# Nanobody edits against an archaeal DUF5615 family PIN-like protein

The starting design was a 113-residue nanobody (VHH), modelled against a DUF5615 family PIN-like protein from Archaea with all three CDR loops in contact. Every structure and change in binding described here was predicted by computation, and none was confirmed by measurement.

Target sequence, possibly a single domain: MTVKFFLDENIPNSSVKALRDMGYEVEHARTAGFKGSSDDEIAKYAKEQKAILVSRDLDFGNILWYPEGSHHGVLIIRLPYDYTADQITKKLKEFVEKIEVENLVGHITILELGRYRMREI

Starting nanobody: QVQLQESGGGLVQAGGSLRLSCAASGNIDELYLLGWYRQAPGKEREFVAAISRSGKINYADSVKGRFTISRDNAKNTVYLQMNSLKPEDTAVYYCASILYDYWGQGTQVTVSS

Modelled complex:
């Protein structure tokens, strides 16, 4: 199964190319016409596209606000706030290379420095 | 390690009120989404209310208009004000760190008719 990604505004633009170079379909909120859009608009679009939503915002992991159904999965980036765009993209690329990306579907996954947590909720 | 300690449960007559508290400890991400679930005897644990650190609030339909969730981020404490209590609200109420799947020990709420 080919996994699709939708990147929130707070994810570096350089992550688009990094993931596309790995063979994934990727959209970014800024270039898909969602610059300045609410979290609810972003979540709705990612659901409609059946894409894994990638964001630095823990609110997207709130399954009670974003309930079940066509929720395709959320990857939340919780790296140190002083990381540069290049460092964030590098860690995201390394993570995606390391895991079975199909396991992101239907789950909330949190990527932290030096570890990651995959939580089935 | 997240620790969650509930308090404020007890016996109350139908139509009455109780206020539950949950003292939480953990890092800011672990405590981002806090809430309450409840479990009546012989039933599955069910969602009651949740509040994120950003202030997003969710209620189960069965408690909307009667229960109010709030949090004090300085004290890392979440509250559940329960008004107009009904016998069907009788349950053990659990505080939860929902995103990280941590649970308190629970506090009994019993509503007599």
């Amino acid at each position: 199964m080919t996994v699709k990604f939708f990147l929130d505004e707070n994810i570096p633009n350089s992550s688009v190319k990094a993931l596309r170079d790995m063979g994934y379909e990727v959209e970014h909120a800024r270039t898909a016409g969602f610059k300045g859009s609410s979290d609810d608009e972003i979540a709705k679009y990612a659901k409609e596209q059946k894409a894994i939503l990638v964001s630095r915002d823990l609110d997207f992991g709130n399954i009670l606000w974003y309930p079940e159904g066509s929720h395709h999965g959320v990857l939340i980036i919780r790296l140190p706030y002083d990381y540069t765009a290049d460092q964030i993209t590098k860690k995201l690329k390394e993570f995606v290379e390391k895991i079975e990306v199909e396991n992101l579907v239907g789950h909330i996954t949190i990527l932290e420095l030096g570890r990651y947590r995959m939580r089935e909720i | 390690q997240v620790q969650l300690q509930e308090s404020g449960g007890g016996l109350v007559q139908a139509g009455g009120s109780l206020r539950l508290s949950c003292a939480a400890s953990g890092n800011i991400d672990e405590l981002y989404l806090l809430g309450w679930y409840r479990q009546a005897p012989g039933k599955e644990r069910e969602f009651v209310a949740a509040i994120s650190r950003s202030g997003k609030i969710n209620y189960a339909d069965s408690v909307k208009g009667r229960f109010t969730i709030s949090r004090d981020n300085a004290k890392n404490t979440v509250y559940l004000q329960m008004n107009s209590l009904k016998p069907e609200d009788t349950a053990v109420y659990y505080c939860a760190s929902i995103l990280y799947d941590y649970w308190g020990q629970g506090t009994q709420v019993t509503v007599s008719s």

Numbering runs sequentially along each chain and follows no antibody scheme. The binder's CDR1, through Asp29, Tyr32 and Leu33, lay against the target's helical Leu58 and Asp59 and its loop residues Asn62 and Arg78. In CDR2, Ser54, Lys56 and Asn58 met target Asp59, Leu64 and Trp65, and the framework's Phe47 also rested on Leu64. In CDR3, Leu99 and Tyr100 reached target Gly61 and the strand residues Ile110, Glu112 and Arg117.

Each mutant carried one edit to the binder and was compared with the parent sequence, meaning the best design up to that point.

## 1. Y100Q

For Y100Q, predicted binding to the target was much lower. In the parent sequence, CDR3's Tyr100 lay against target Ile110 and Arg117 and hydrogen-bonded to Glu112. The mutant could not be placed reliably on the target. Glutamine can form hydrogen bonds but has no ring, which suggests that the flat aromatic surface mattered.

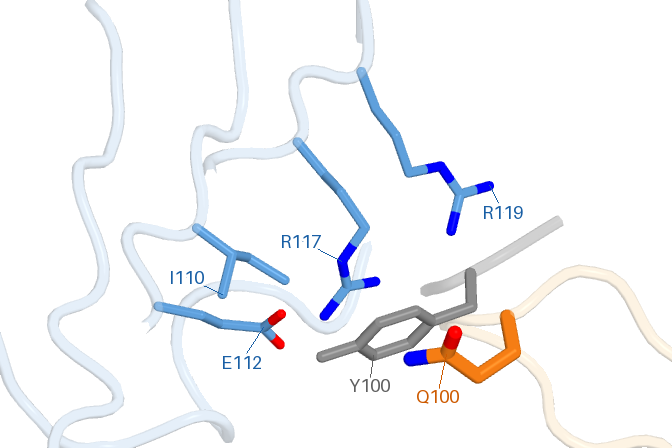
The Y100Q edit near target Ile110, Glu112, Arg117 and Arg119, with the old side chain in gray, the new one in orange and target residues in blue. Only one of the repeated predictions is pictured each time, with dashes for its possible hydrogen bonds; the text counts only contacts that most of the models share.

## 2. L33S

L33S was predicted to make the nanobody bind far worse. Leu33 in CDR1 had rested against target Asn62, and with serine no dependable arrangement of the complex emerged. A small polar side chain probably left bare the surface that leucine had covered.

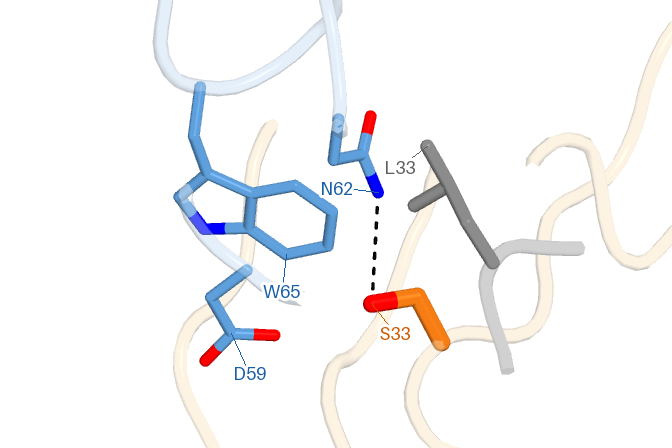
The L33S edit with target Asp59, Asn62 and Trp65.

## 3. N58E

According to the prediction, N58E made the binder worse at holding the target. Asn58 in CDR2 had leaned on target Leu64 and hydrogen-bonded to its backbone, whereas the mutant's position was uncertain. Glutamate is longer, cannot donate a hydrogen bond and brings a charge next to a leucine, any of which could account for the drop.

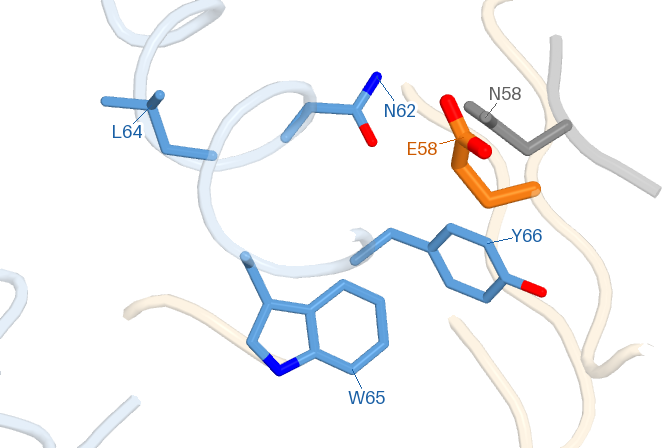
The N58E edit with target Asn62, Leu64, Trp65 and Tyr66.

## 4. L99K

With L99K, computed binding fell sharply. CDR3's Leu99 had nestled against target Gly61 and Ile110, and the lysine version found no convincing fit. Those neighbours offer a largely nonpolar surface, where a charged amine would probably lose water without gaining a partner.

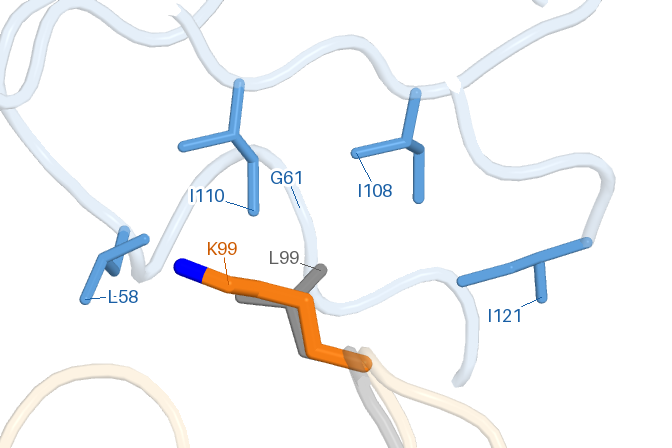
The L99K mutant laid onto the earlier design's pose, with target Leu58, Gly61, Ile108, Ile110 and Ile121.

## 5. D29Y

The prediction for D29Y was a nanobody that bound less well. Asp29 in CDR1 had touched target Leu58 and formed a salt bridge with Arg78, though it also sat near the like-charged Glu112. The mutant's placement was unresolved. Losing the salt bridge may have cost more than was gained by easing the repulsion.

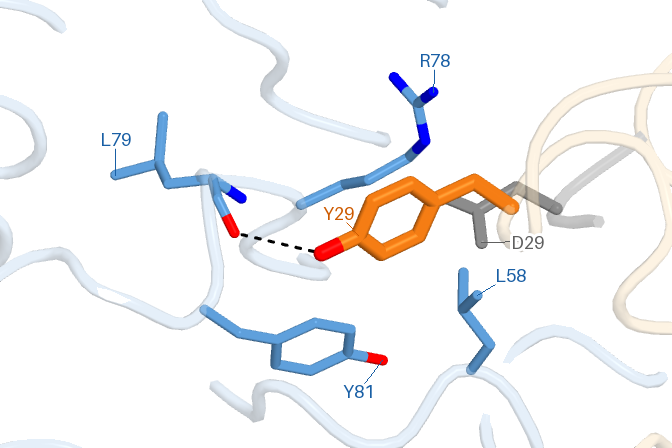
The D29Y edit with target Leu58, Arg78, Leu79 and Tyr81.

## 6. D29L

D29L left the binder much worse at holding the target in the model. Leucine might have suited target Leu58, but it could not pair with Arg78 as Asp29 had, and no trustworthy complex resulted. Both uncharged replacements thus pointed to a role for the acid, although both were also bulkier.

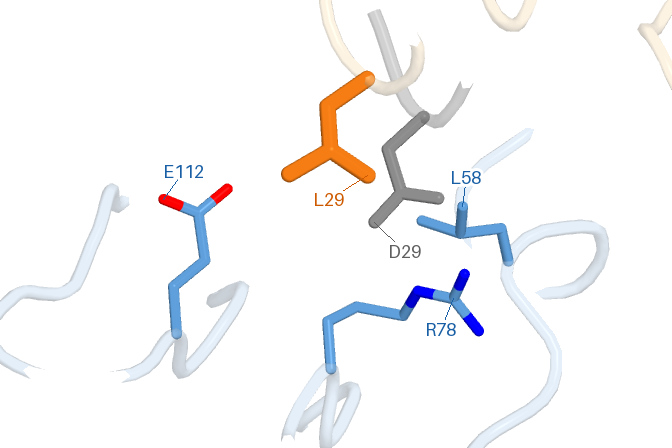
The D29L edit with target Leu58, Arg78 and Glu112.

## 7. Y100L

For Y100L, expected binding was far lower. Leucine kept some of the nonpolar character that Tyr100 had presented to target Ile110 and Arg117, yet the binder had no well-defined position. Together with Y100Q, this suggested that neither polarity nor greasiness could stand in for a broad ring.

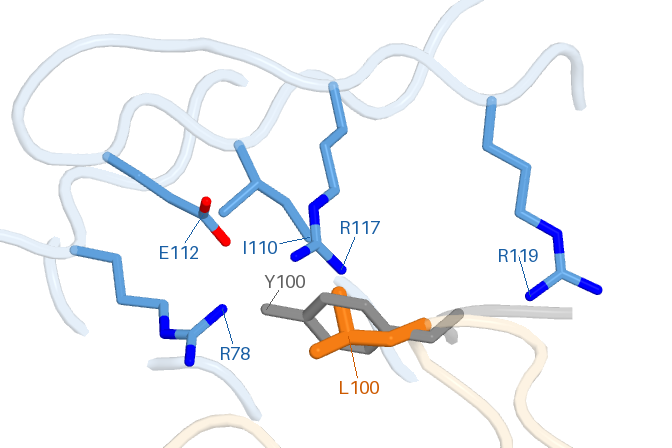
The Y100L edit with target Arg78, Ile110, Glu112, Arg117 and Arg119.

## 8. L33D

L33D made the nanobody bind much worse, by the prediction. Aspartate could in principle accept a hydrogen bond from target Asn62, the residue Leu33 had covered, but the mutant did not dock convincingly. As with serine, a shorter and more polar side chain seemed a poor substitute for leucine's nonpolar bulk.

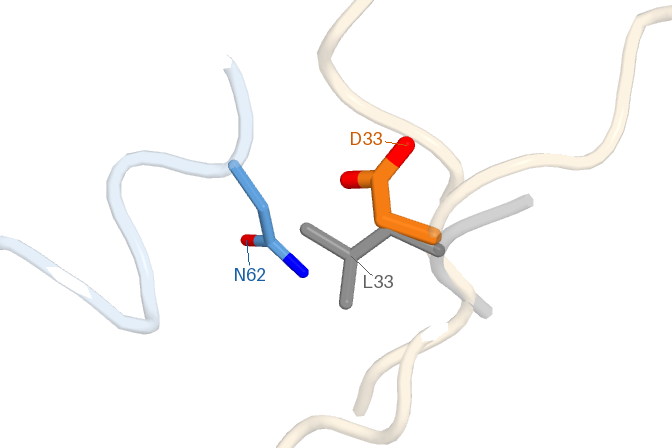
The L33D edit with target Asn62.

## 9. L99D

According to the prediction, L99D made the binder far worse at holding the target. It put an acid where Leu99 had met target Gly61 and Ile110, and the model settled on no clear complex. Since lysine had fared similarly, this spot appeared to resist charge of either sign.

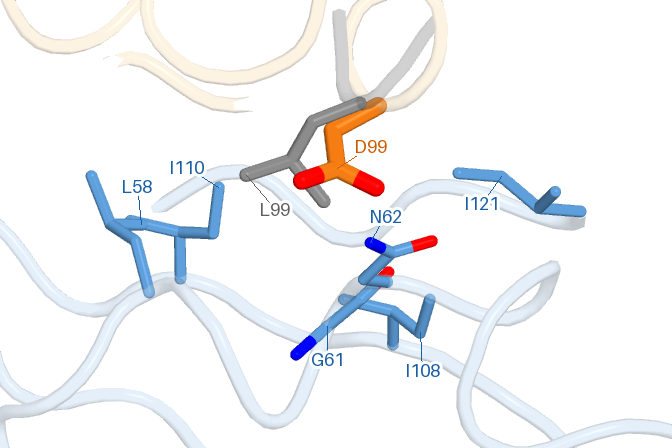
The L99D mutant laid onto the earlier design's pose, with target Leu58, Gly61, Asn62, Ile108, Ile110 and Ile121.

## 10. S54L

With S54L, modelled binding was lower. Ser54 in CDR2 had hydrogen-bonded to target Asp59, and the mutant's orientation was left in doubt. Leucine has no hydroxyl to donate that bond and would place extra hydrocarbon beside a carboxylate, a likely reason for the decline.

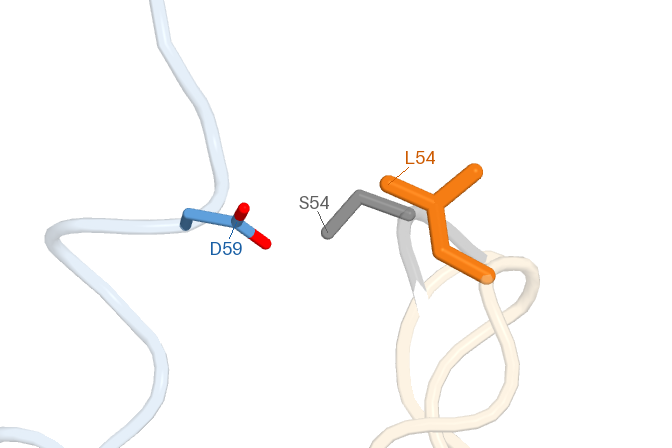
The S54L edit with target Asp59.

## 11. I98M

I98M was computed to make the nanobody bind worse. Ile98 in CDR3 had only grazed target Leu64, yet the methionine mutant could not be positioned with confidence. So light a contact does not explain the result, though the branched isoleucine may have helped hold the loop's shape.

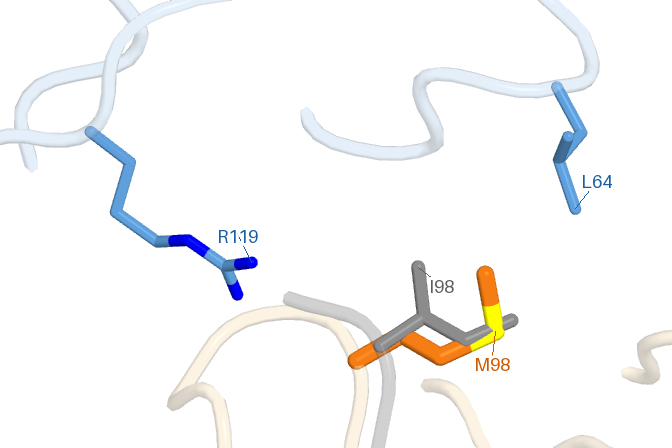
The I98M edit with target Leu64 and Arg119.

## 12. Y32R

In the prediction, Y32R made the binder much worse at holding the target. CDR1's Tyr32 had lain across target Leu58 and Asp59 while hydrogen-bonding to the latter. Arginine offered a charge complementary to Asp59, but no reliable binding arrangement followed. Tyrosine's combination of a rigid ring and a well-placed hydroxyl was probably what suited this helix.

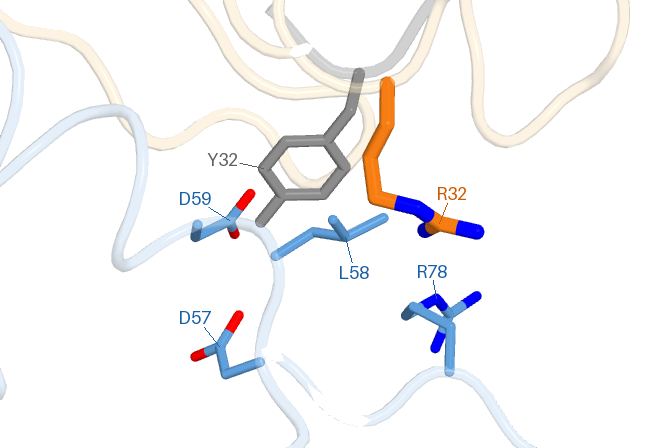
The Y32R edit with target Asp57, Leu58, Asp59 and Arg78.

## 13. A50D

For A50D, predicted binding was much lower. Ala50 in CDR2 had made only glancing contact with target Leu64, and the mutant had no credible placement. Aspartate may have crowded that leucine or buried an unpaired charge beside it, so even a lightly touching position could be sensitive.

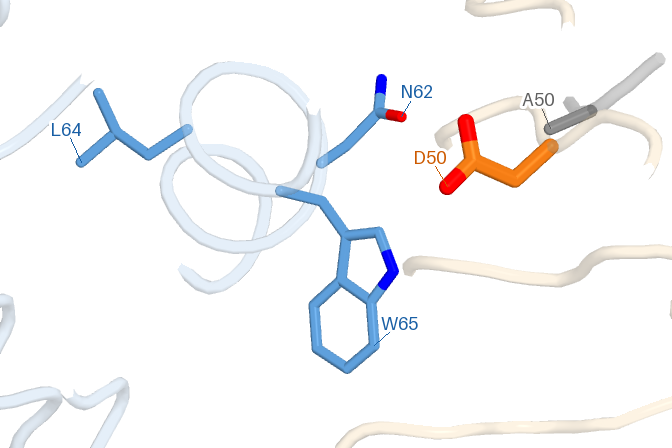
The A50D edit with target Asn62, Leu64 and Trp65.

## 14. Y100W

Y100W was predicted to make the nanobody bind far better. Trp100 kept the tyrosine's contacts with target Ile110 and Arg117 and extended along the strand to Met118 and Arg119, while giving up the hydrogen bond to Glu112. Set beside glutamine and leucine, this suggested that the position rewarded aromatic area, which can cover an isoleucine and lie flat against arginines.

The surrounding interface shifted too. Binder Glu30 gained a salt bridge with target Arg117, and binder Asp101 gained one with Arg119. Meanwhile, binder Asn58 lost its hydrogen bond to the Leu64 backbone, and Leu99 came away from Gly61 and Ile110. The Y100W mutant became the parent sequence.

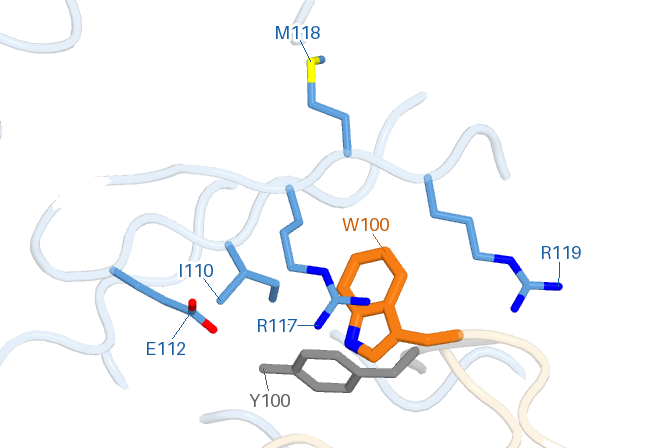
The Y100W edit with target Ile110, Glu112, Arg117, Met118 and Arg119.

## 15. Y102K

According to the prediction, Y102K made the binder no better or worse at holding the target. CDR3's Tyr102 had just brushed target Arg117, and lysine made no lasting contact. In CDR1, Asp29 traded target Leu58 and Arg78 for a salt bridge with Arg117, while Ile28 took over against Leu58. These exchanges may have balanced out, and the edit was not kept.

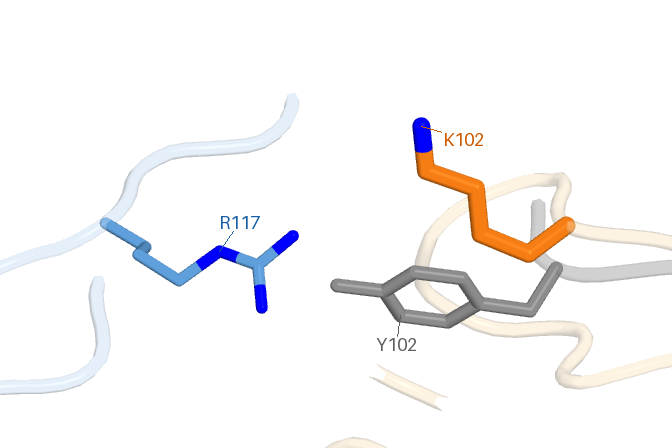
The Y102K edit with target Arg117.

## 16. S54Y

With S54Y, computed binding was lower. Tyrosine only skimmed target Asp59, to which Ser54 had hydrogen-bonded. Binder Tyr32 gained contact with target Asn62, but Trp100 lost Met118. Given the leucine result, the position seemed to need a hydroxyl on a short side chain, as tyrosine's did not reproduce the bond.

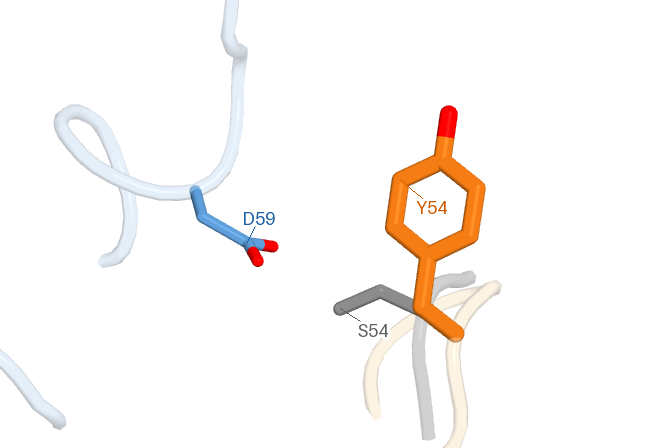
The S54Y edit with target Asp59.

## 17. E30D

The prediction for E30D was a nanobody that bound better. Glu30 in CDR1 had formed salt bridges with target Arg115 and Arg117. Asp30 kept only the Arg117 pairing and sat near the like-charged Glu112, so the contacts do not explain the gain. One possibility is that the shorter acid gave up less freedom of movement on binding. This mutant, carrying Y100W and E30D, became the parent sequence.

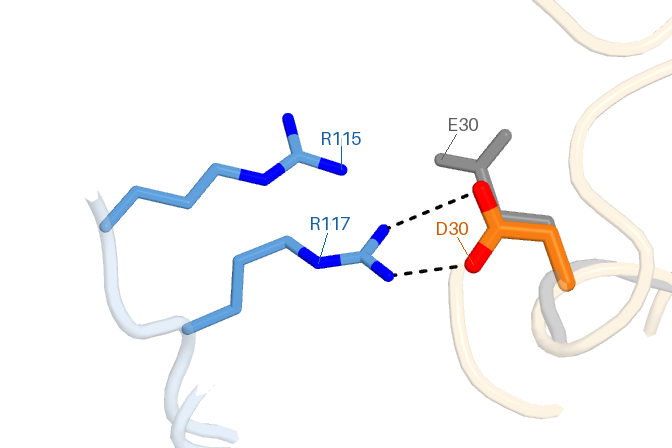
The E30D edit with target Arg115 and Arg117.

## 18. K56N

K56N made the binder worse at holding the target in the model. Lys56 in CDR2 had formed a salt bridge with target Asp59 and lain against Trp65, and asparagine kept only the Trp65 contact. Binder Leu33 also lost touch with target Leu64, and Asp101 lost its salt bridge with Arg119. Removing the positive partner for Asp59 probably loosened the fit, and the edit was dropped.

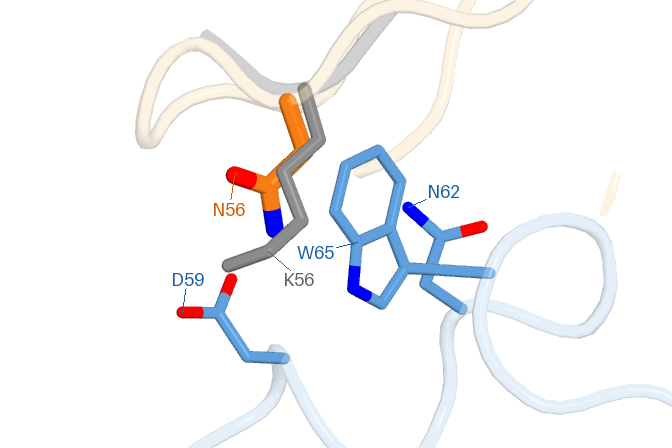
The K56N edit with target Asp59, Asn62 and Trp65.

## The final design

The best design carried Y100W and E30D. It was predicted to bind far better than the starting nanobody, and its interface was modelled with confidence.

Final nanobody: QVQLQESGGGLVQAGGSLRLSCAASGNIDDLYLLGWYRQAPGKEREFVAAISRSGKINYADSVKGRFTISRDNAKNTVYLQMNSLKPEDTAVYYCASILWDYWGQGTQVTVSS

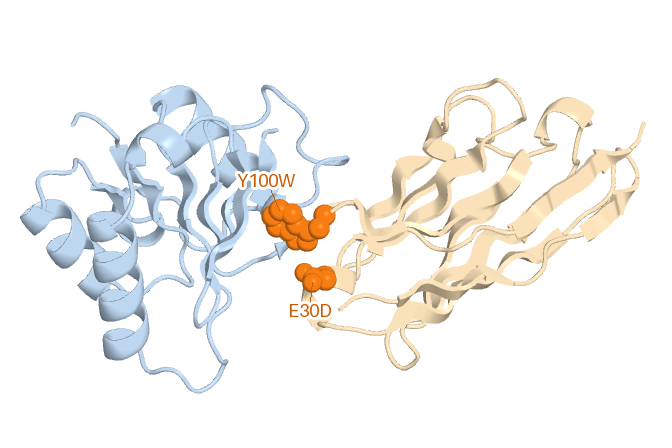
The whole final complex, with the target in pale blue, the binder in pale orange and the side chains that differ from the start as orange spheres.

## What the predictions favor against this target

On the target's strand surface of Ile110, Arg117, Met118 and Arg119, the predictions favor a large aromatic at binder position 100, with tryptophan the best of those tried. Acids nearby complement the arginines: Asp30 pairs with Arg117 and Asp101 with Arg119. Ile98 and Leu99 are best retained, and in the final model both hydrogen-bonded to Arg119 through backbone atoms.

Around the target's Leu58 and Asp59, they favor tyrosine at binder position 32, a small hydrogen-bond donor at 54 and a positive lysine at 56, all engaging Asp59. Aspartate at 29 suits the neighbouring Arg78, although Y102K lost that pairing with no net change. Against the loop from Asn62 to Trp65, they favor uncharged side chains, including the binder's Leu33, Ala50 and Asn58.

The changes to avoid are charge at 99, acids at 50 or 58, small polar residues at 33, arginine at 32, bulk at 54, uncharged replacements at 29 or 56, and loss of the ring at 100. Only position 102 took an edit with no predicted effect on binding.